Tuning a nanobody against a putative bacterial endonuclease

The target was a putative bacterial endonuclease, or possibly one domain of it. Its site was a set of strands and adjoining loops, with hydrophobic side chains beside an acidic stretch.

Target sequence: MNFRCKIGEIDIIGKDKDTLVFYEVKYRSSDYMGSPKEAINTHKIHKICRVSDFYRLINKIDENTKIRFDVISIKGEEIEWIKNAFEYI

Starting nanobody: QVQLVESGGGLVQAGDSLTLSCAASGRIDDTYIMGWFRQHPGKEREFVASILWANGNTYYADSVKGRFTISRDDVKNMVYLQMNSLKPEDTAVYYCAALELRPGRLSWSDLGYWGQGTQVTVSS

Modelled complex:
Amino acid sequence: MNFRCKIGEIDIIGKDKDTLVFYEVKYRSSDYMGSPKEAINTHKIHKICRVSDFYRLINKIDENTKIRFDVISIKGEEIEWIKNAFEYI
Amino acid sequence: QVQLVESGGGLVQAGDSLTLSCAASGRIDDTYIMGWFRQHPGKEREFVASILWANGNTYYADSVKGRFTISRDDVKNMVYLQMNSLKPEDTAVYYCAALELRPGRLSWSDLGYWGQGTQVTVSS
């Protein structure tokens, strides 16, 4: 079941079976010359993790619930969905 | 399992506005990205705009940024393209497309559902 919401730096929050998934969506212009696989910088990862902590606290998510962080990279014709793009830190 | 029907094309004057509509049959859910492409005579199809169904985020080709707006109505399963300040260079067949997102690399041309297209002609 997927949710459509935005909480701080997290674009989408959803569930994949037993796992709560936090999605980051990255848009790049068609003339962007950087790698589509470029990892999200550590500062952004920390922000996403703290927002995920807040979401879980407010919604009283069971501490045993598995969580995962995914990235969807969108650049014109090319789209890449990366499961487990980074670990909780 | 997704069928797309475009409408709203026609002949207009440079500077005019026009709204294209795309009706989707079948279920569009949060796993989809929807888009508009266009094909100029004798050229390859090119990206115009996209909208992520889950959160409504949009992306535009540089040539239309600031003039075109993509939007959706998820109750009616509709996607729209509002085209303002039309130029003769915007003359093309416009296609609605839908792509179901899945892990890995995806391309609209390989995996997308496509409508039959609607002609937009902008005279000077």

All structures and effects here came from computed models, and none was measured. Numbering runs sequentially along each chain, without an antibody scheme.

At the start, the binder's CDR3 made backbone hydrogen bonds with target Ile79 and Trp81, while CDR2 covered target Ile12, Val25 and Tyr27. Each mutant was built on and compared with the baseline, the best design up to that point, and only improvements were carried forward.

The mutant with binder Pro103 to Ser and Leu106 to Ile showed a predicted loss in affinity. Pro103 had rested on target Trp81 and Lys83, and Leu106 on target Ile79. The mutant could not be placed reliably, so blaming lost proline rigidity or the beta branch of isoleucine would be guesswork.

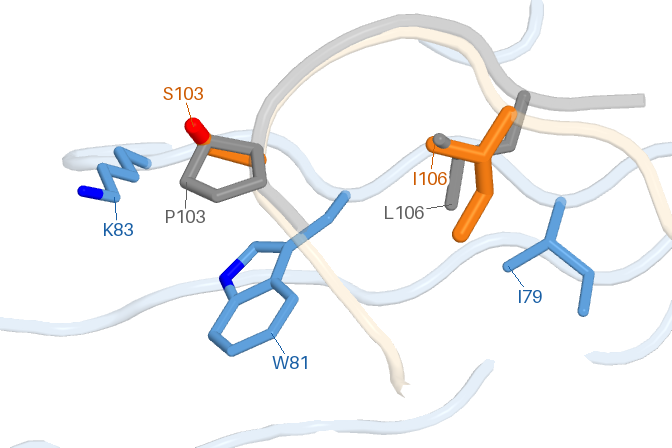
Binder Pro103 to Ser and Leu106 to Ile, old side chains gray and new orange, with target Ile79, Trp81 and Lys83 in blue. Here and below, any dashes link polar atoms that lie close in one sampled model; the text follows the consensus of the predictions, so the two can differ.

The model said binder Tyr59 to Leu with Leu106 to Met left the interface about as strong, so the baseline stayed. Leu59 kept target Tyr27 but lost the packing and hydrogen bond with target Arg28. Met106 held target Ile79 and added Glu80, perhaps compensating.

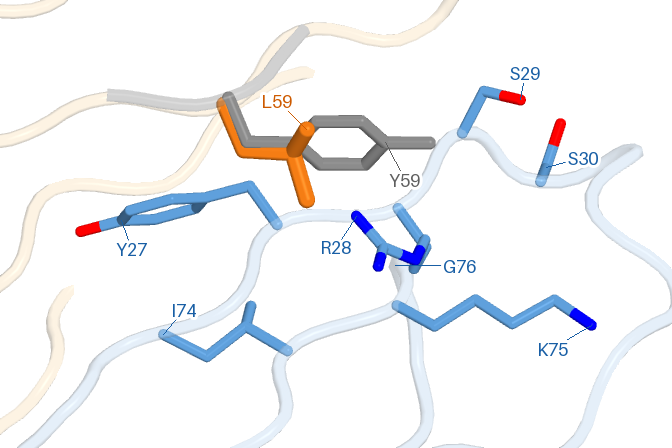
Binder Tyr59 to Leu near target Tyr27, Arg28 and Ile74.

Gly104 to Ile and Ser109 to Gly on the binder brought predicted binding down. Gly104 had bonded backbone to backbone with target Trp81, and Ser109 had hydrogen bonded to target Glu77. No dependable complex emerged, but either added bulk or the missing hydroxyl could have mattered.

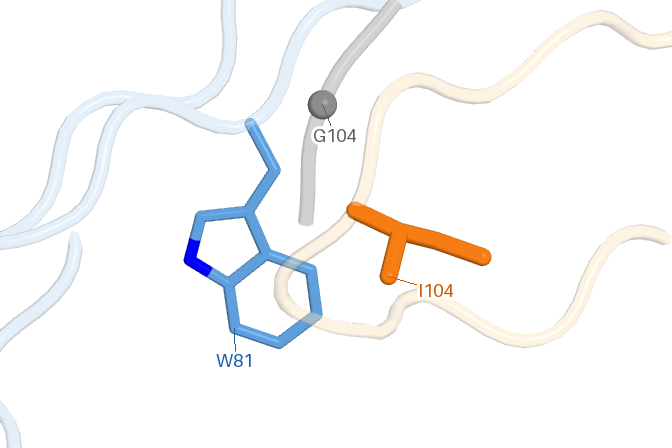
Binder Gly104 to Ile beside target Trp81.

With binder Met34 to Leu and Leu106 to Gln, the two proteins were predicted to associate more readily, and both mutations entered the baseline. Position 34 had no steady target contact either way. Gln106 kept leucine's backbone bond and packing with target Ile79, while binder Ile33 lost target Ile74. These contacts did not explain the gain.

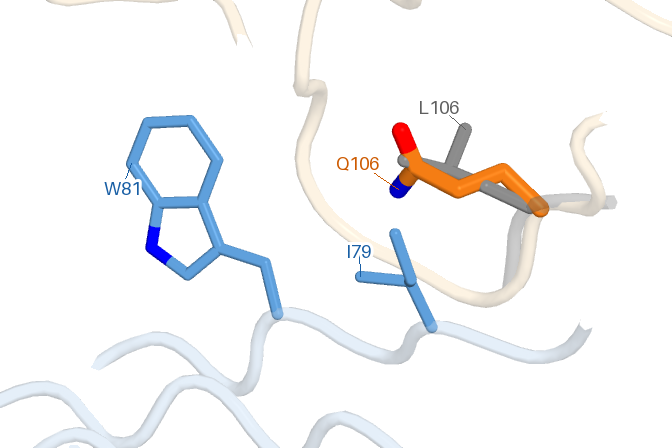
Binder Leu106 to Gln beside target Ile79 and Trp81.

Once binder Asn55 to Asp and Gly104 to Ser were made, recognition was expected to deteriorate sharply, and the binding geometry became uncertain. Asn55 had hydrogen bonded to the backbone of target Asp11. Aspartate's side chain cannot donate such a bond and brings like charge, though serine might equally have disturbed the pairing with target Trp81.

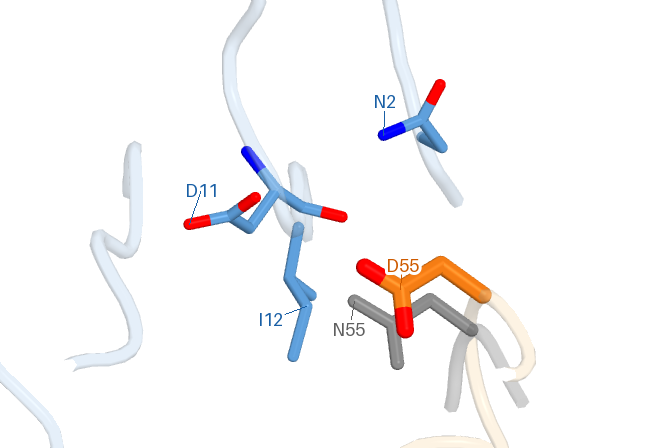
Binder Asn55 to Asp near target Asn2, Asp11 and Ile12.

Binder Leu52 to Trp with Gln106 to Trp gave a large loss in computed affinity. Leu52 had sat against target Ile12 and Val25, and Gln106 against target Ile79. Either indole may have been too bulky, but there was no trustworthy structure to check.

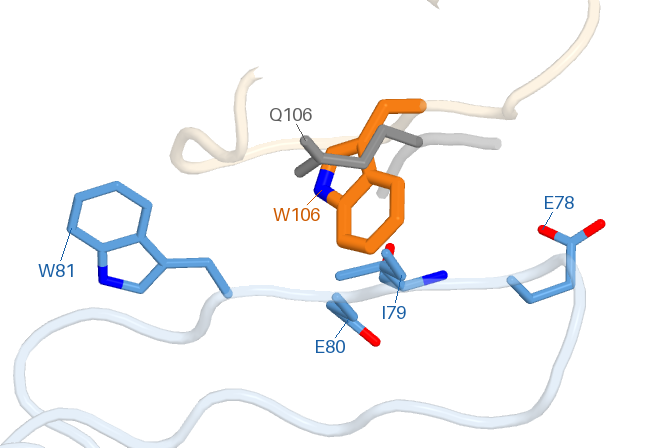
Binder Gln106 to Trp, laid onto the baseline's pose, with target Glu78 through Trp81.

According to the model, binder Ala54 to Thr greatly weakened the interface, leaving the nanobody's position unresolved. Alanine's methyl had touched target Ile12. Since this mutation came alone, it suggested little tolerance there for a larger, branched, more polar group.

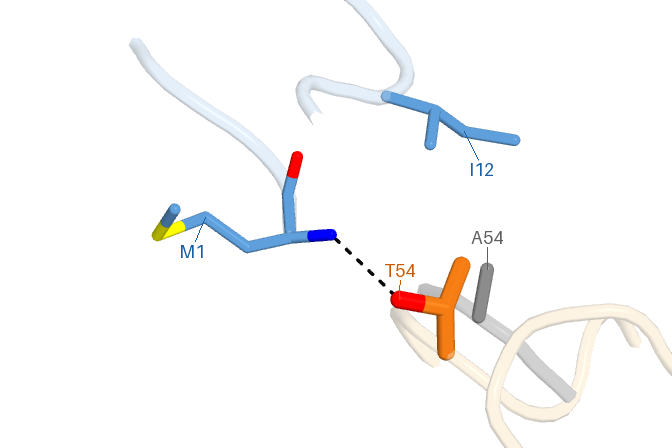
Binder Ala54 to Thr near target Met1 and Ile12.

Thr31 to Ser in the binder's CDR1 and Glu100 to Arg in its CDR3 moved predicted binding up, and both were kept. Neither position steadily touched the target before or after, and binder Leu52 lost target Ile12, so the contacts offered no explanation. A more positive CDR3 might have suited the acidic stretch, but neither mutation was tested alone.

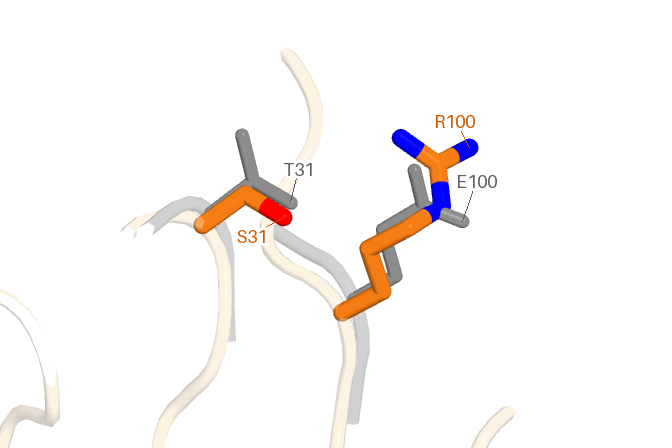
Binder Thr31 to Ser and Glu100 to Arg, with no target residue close enough to draw.

The binder carrying Leu52 to Ile and Tyr59 to Val was modelled as associating far less readily. Ile52 left target Val25 and only grazed Ile12 and Ile72. Val59 kept target Ile74 and picked up Val25, but lost Tyr27 and the bond to Arg28's backbone. Binder Ala54 and Asn55 lost contacts while others formed, including a salt bridge from binder Arg45 to target Glu77. The nanobody seemed to have shifted into a poorer fit.

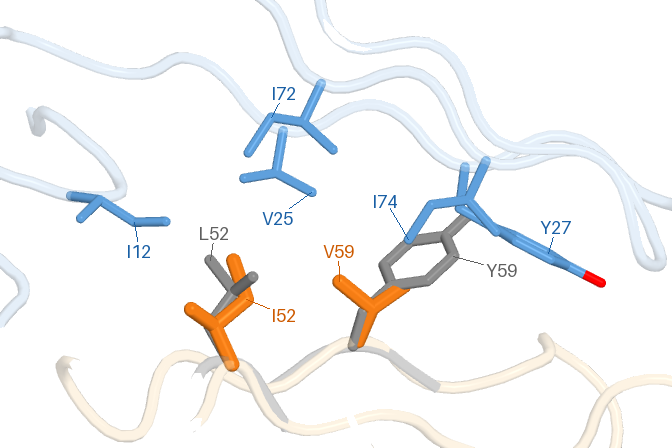
Binder Leu52 to Ile and Tyr59 to Val, the old binder laid onto the new pose, with target Ile12, Val25, Tyr27, Ile72 and Ile74.

With binder Gly104 to Leu and Arg105 to His, recognition was predicted to deteriorate badly, and no reliable arrangement was found. Histidine, shorter and mostly neutral, probably could not keep arginine's salt bridge to target Glu80. Leucine may also have hindered the backbone bond that glycine made with target Trp81.

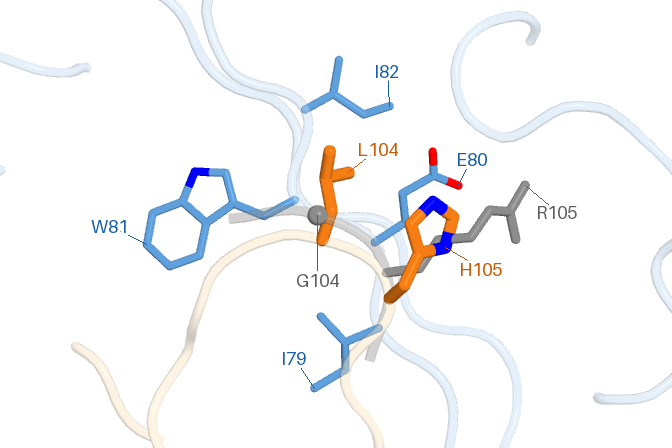
Binder Gly104 to Leu and Arg105 to His beside target Ile79 through Ile82.

Binder Leu52 to Phe gave a loss in predicted affinity. Leucine had touched target Val25, and the ring reached target Ile12, Ile72 and Ile74 as well. Wider contact did not help, possibly because the rigid ring fitted this patch less comfortably.

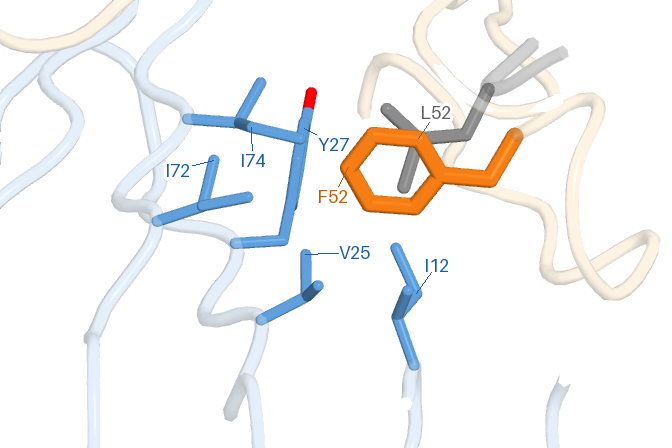
Binder Leu52 to Phe among target Ile12, Val25, Tyr27, Ile72 and Ile74.

The model said binder Leu52 to Arg severely weakened the interface, and it could not settle on a complex. Replacing leucine against target Val25 would presumably have buried a charge in a greasy patch.

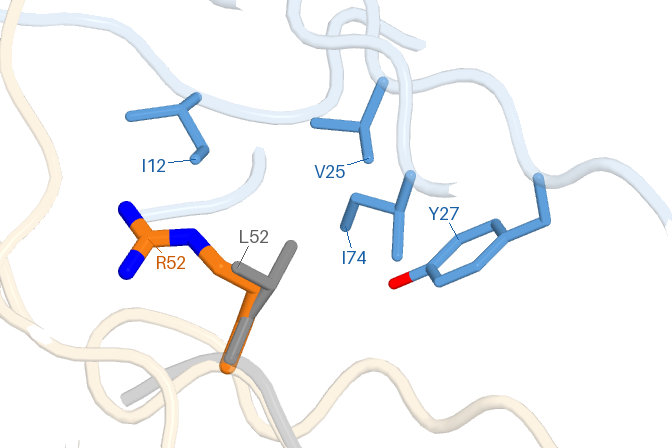
Binder Leu52 to Arg, laid onto the baseline's pose, with target Ile12, Val25, Tyr27 and Ile74.

Leu101 to Val in the binder's CDR3 sent computed binding down. Valine kept leucine's contact with target Ile79 and added Trp81, and binder Leu99 also came to rest on Ile79. Nothing in these contacts accounted for the loss.

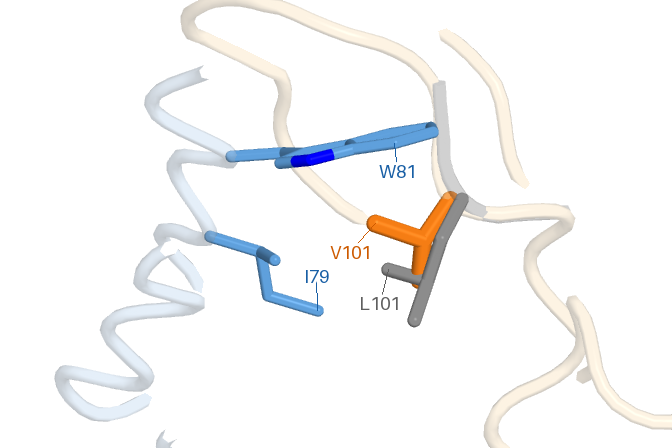
Binder Leu101 to Val beside target Ile79 and Trp81.

The mutant with binder Trp108 to Phe, in CDR3, was predicted to associate more readily and became the baseline. Phenylalanine gave up the indole's hydrogen bond to the backbone of target Gly76. It kept the packing and backbone pairing with target Glu77, and added a bond from its own backbone to that glutamate's side chain. Binder Leu52 also regained target Ile12. The smaller ring may have let the loop seat better.

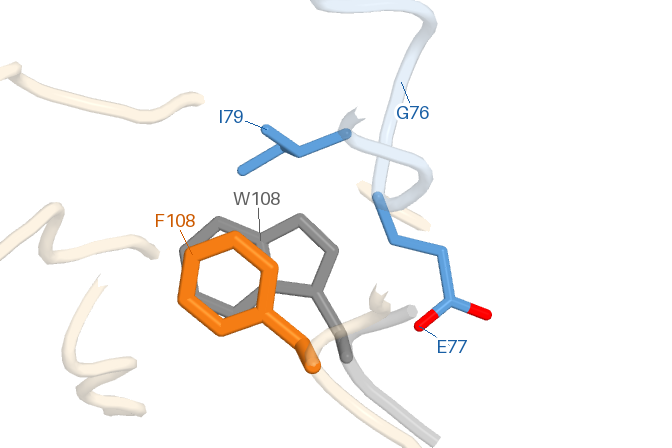
Binder Trp108 to Phe near target Gly76, Glu77 and Ile79.

After binder Ile33 to Met and Leu99 to Pro, recognition was expected to be far poorer. Ile33, in CDR1, had leaned on target Ile79, which Leu99 only brushed. Proline could have distorted CDR3, or methionine fitted badly, but the structure was too uncertain to tell.

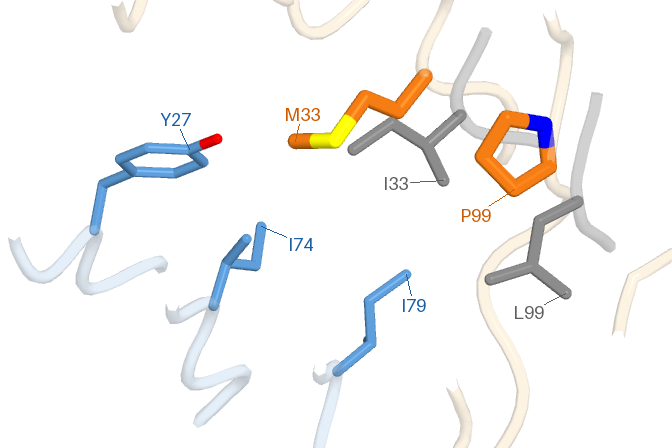
Binder Ile33 to Met and Leu99 to Pro with target Tyr27, Ile74 and Ile79.

Binder Gly104 to Asp with Phe108 to Leu produced a large loss in modelled affinity, with no credible placement. The old residues had paired with the backbones of target Trp81 and Glu77, respectively. Adding an acid near target Glu80 and removing the ring against Glu77 were both plausible causes.

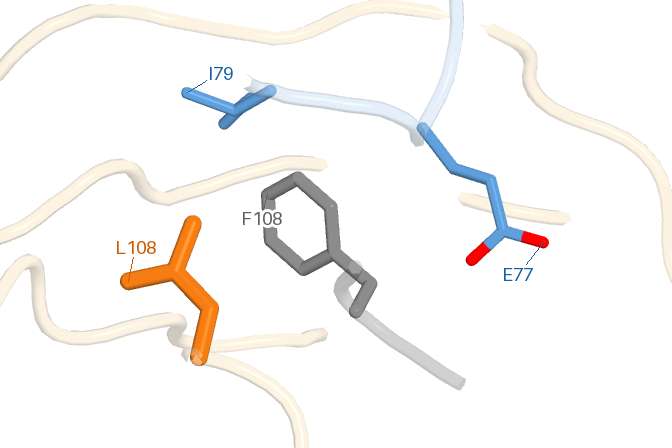
Binder Phe108 to Leu, laid onto the baseline's pose, with target Glu77 and Ile79.

In the model, binder Phe108 to Lys weakened the interface drastically and left the new contacts undetermined. Although lysine complements target Glu77 in charge, its flexible chain apparently could not replace the ring that had packed there.

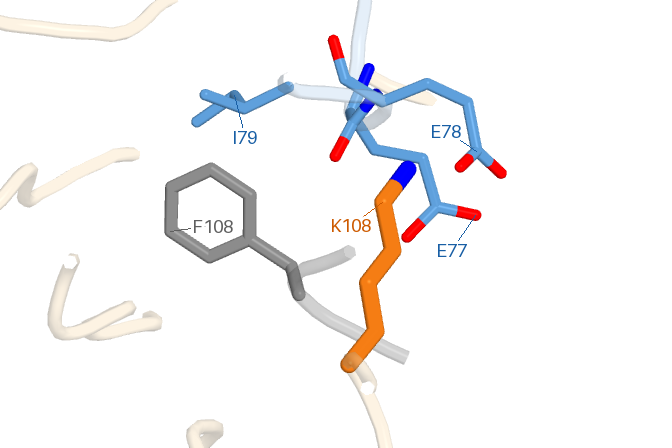
Binder Phe108 to Lys, laid onto the baseline's pose, with target Glu77, Glu78 and Ile79.

The best design overall carried Thr31 to Ser, Met34 to Leu, Glu100 to Arg, Leu106 to Gln and Trp108 to Phe. It was predicted to bind far better than the start, with moderate confidence in its interface.

Final nanobody: QVQLVESGGGLVQAGDSLTLSCAASGRIDDSYILGWFRQHPGKEREFVASILWANGNTYYADSVKGRFTISRDDVKNMVYLQMNSLKPEDTAVYYCAALRLRPGRQSFSDLGYWGQGTQVTVSS

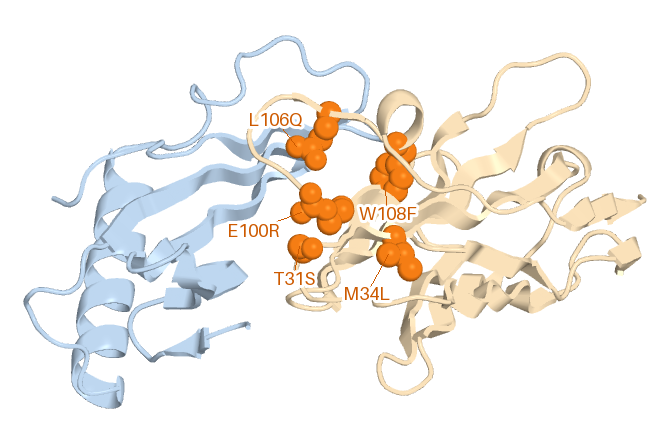
The final complex, target pale blue and binder pale orange, with side chains that differ from the start as orange spheres.

The predictions favored a CDR3 running along the target's strand, with binder Gly104, Gln106 and Phe108 pairing with the backbones of target Trp81, Ile79 and Glu77. Around them, binder Ile33 and Leu101 covered target Ile79, binder Pro103 and Arg105 met target Trp81 and Glu80, and binder Ser109 hydrogen bonded to target Glu77. Binder position 108 did best as an aromatic, phenylalanine ahead of tryptophan, and position 101 as leucine rather than valine. In CDR2, the preference was for leucine at 52 and a small alanine at 54 over the target's Ile12 and Val25 patch, with binder Asn55 bonding to target Asp11 and binder Tyr59 against target Tyr27.

The predictions argued against phenylalanine or arginine at binder position 52, threonine at 54 and lysine at 108. Every mutant that replaced Gly104 also fared worse, though always with a second mutation, so keeping glycine looked prudent rather than proven.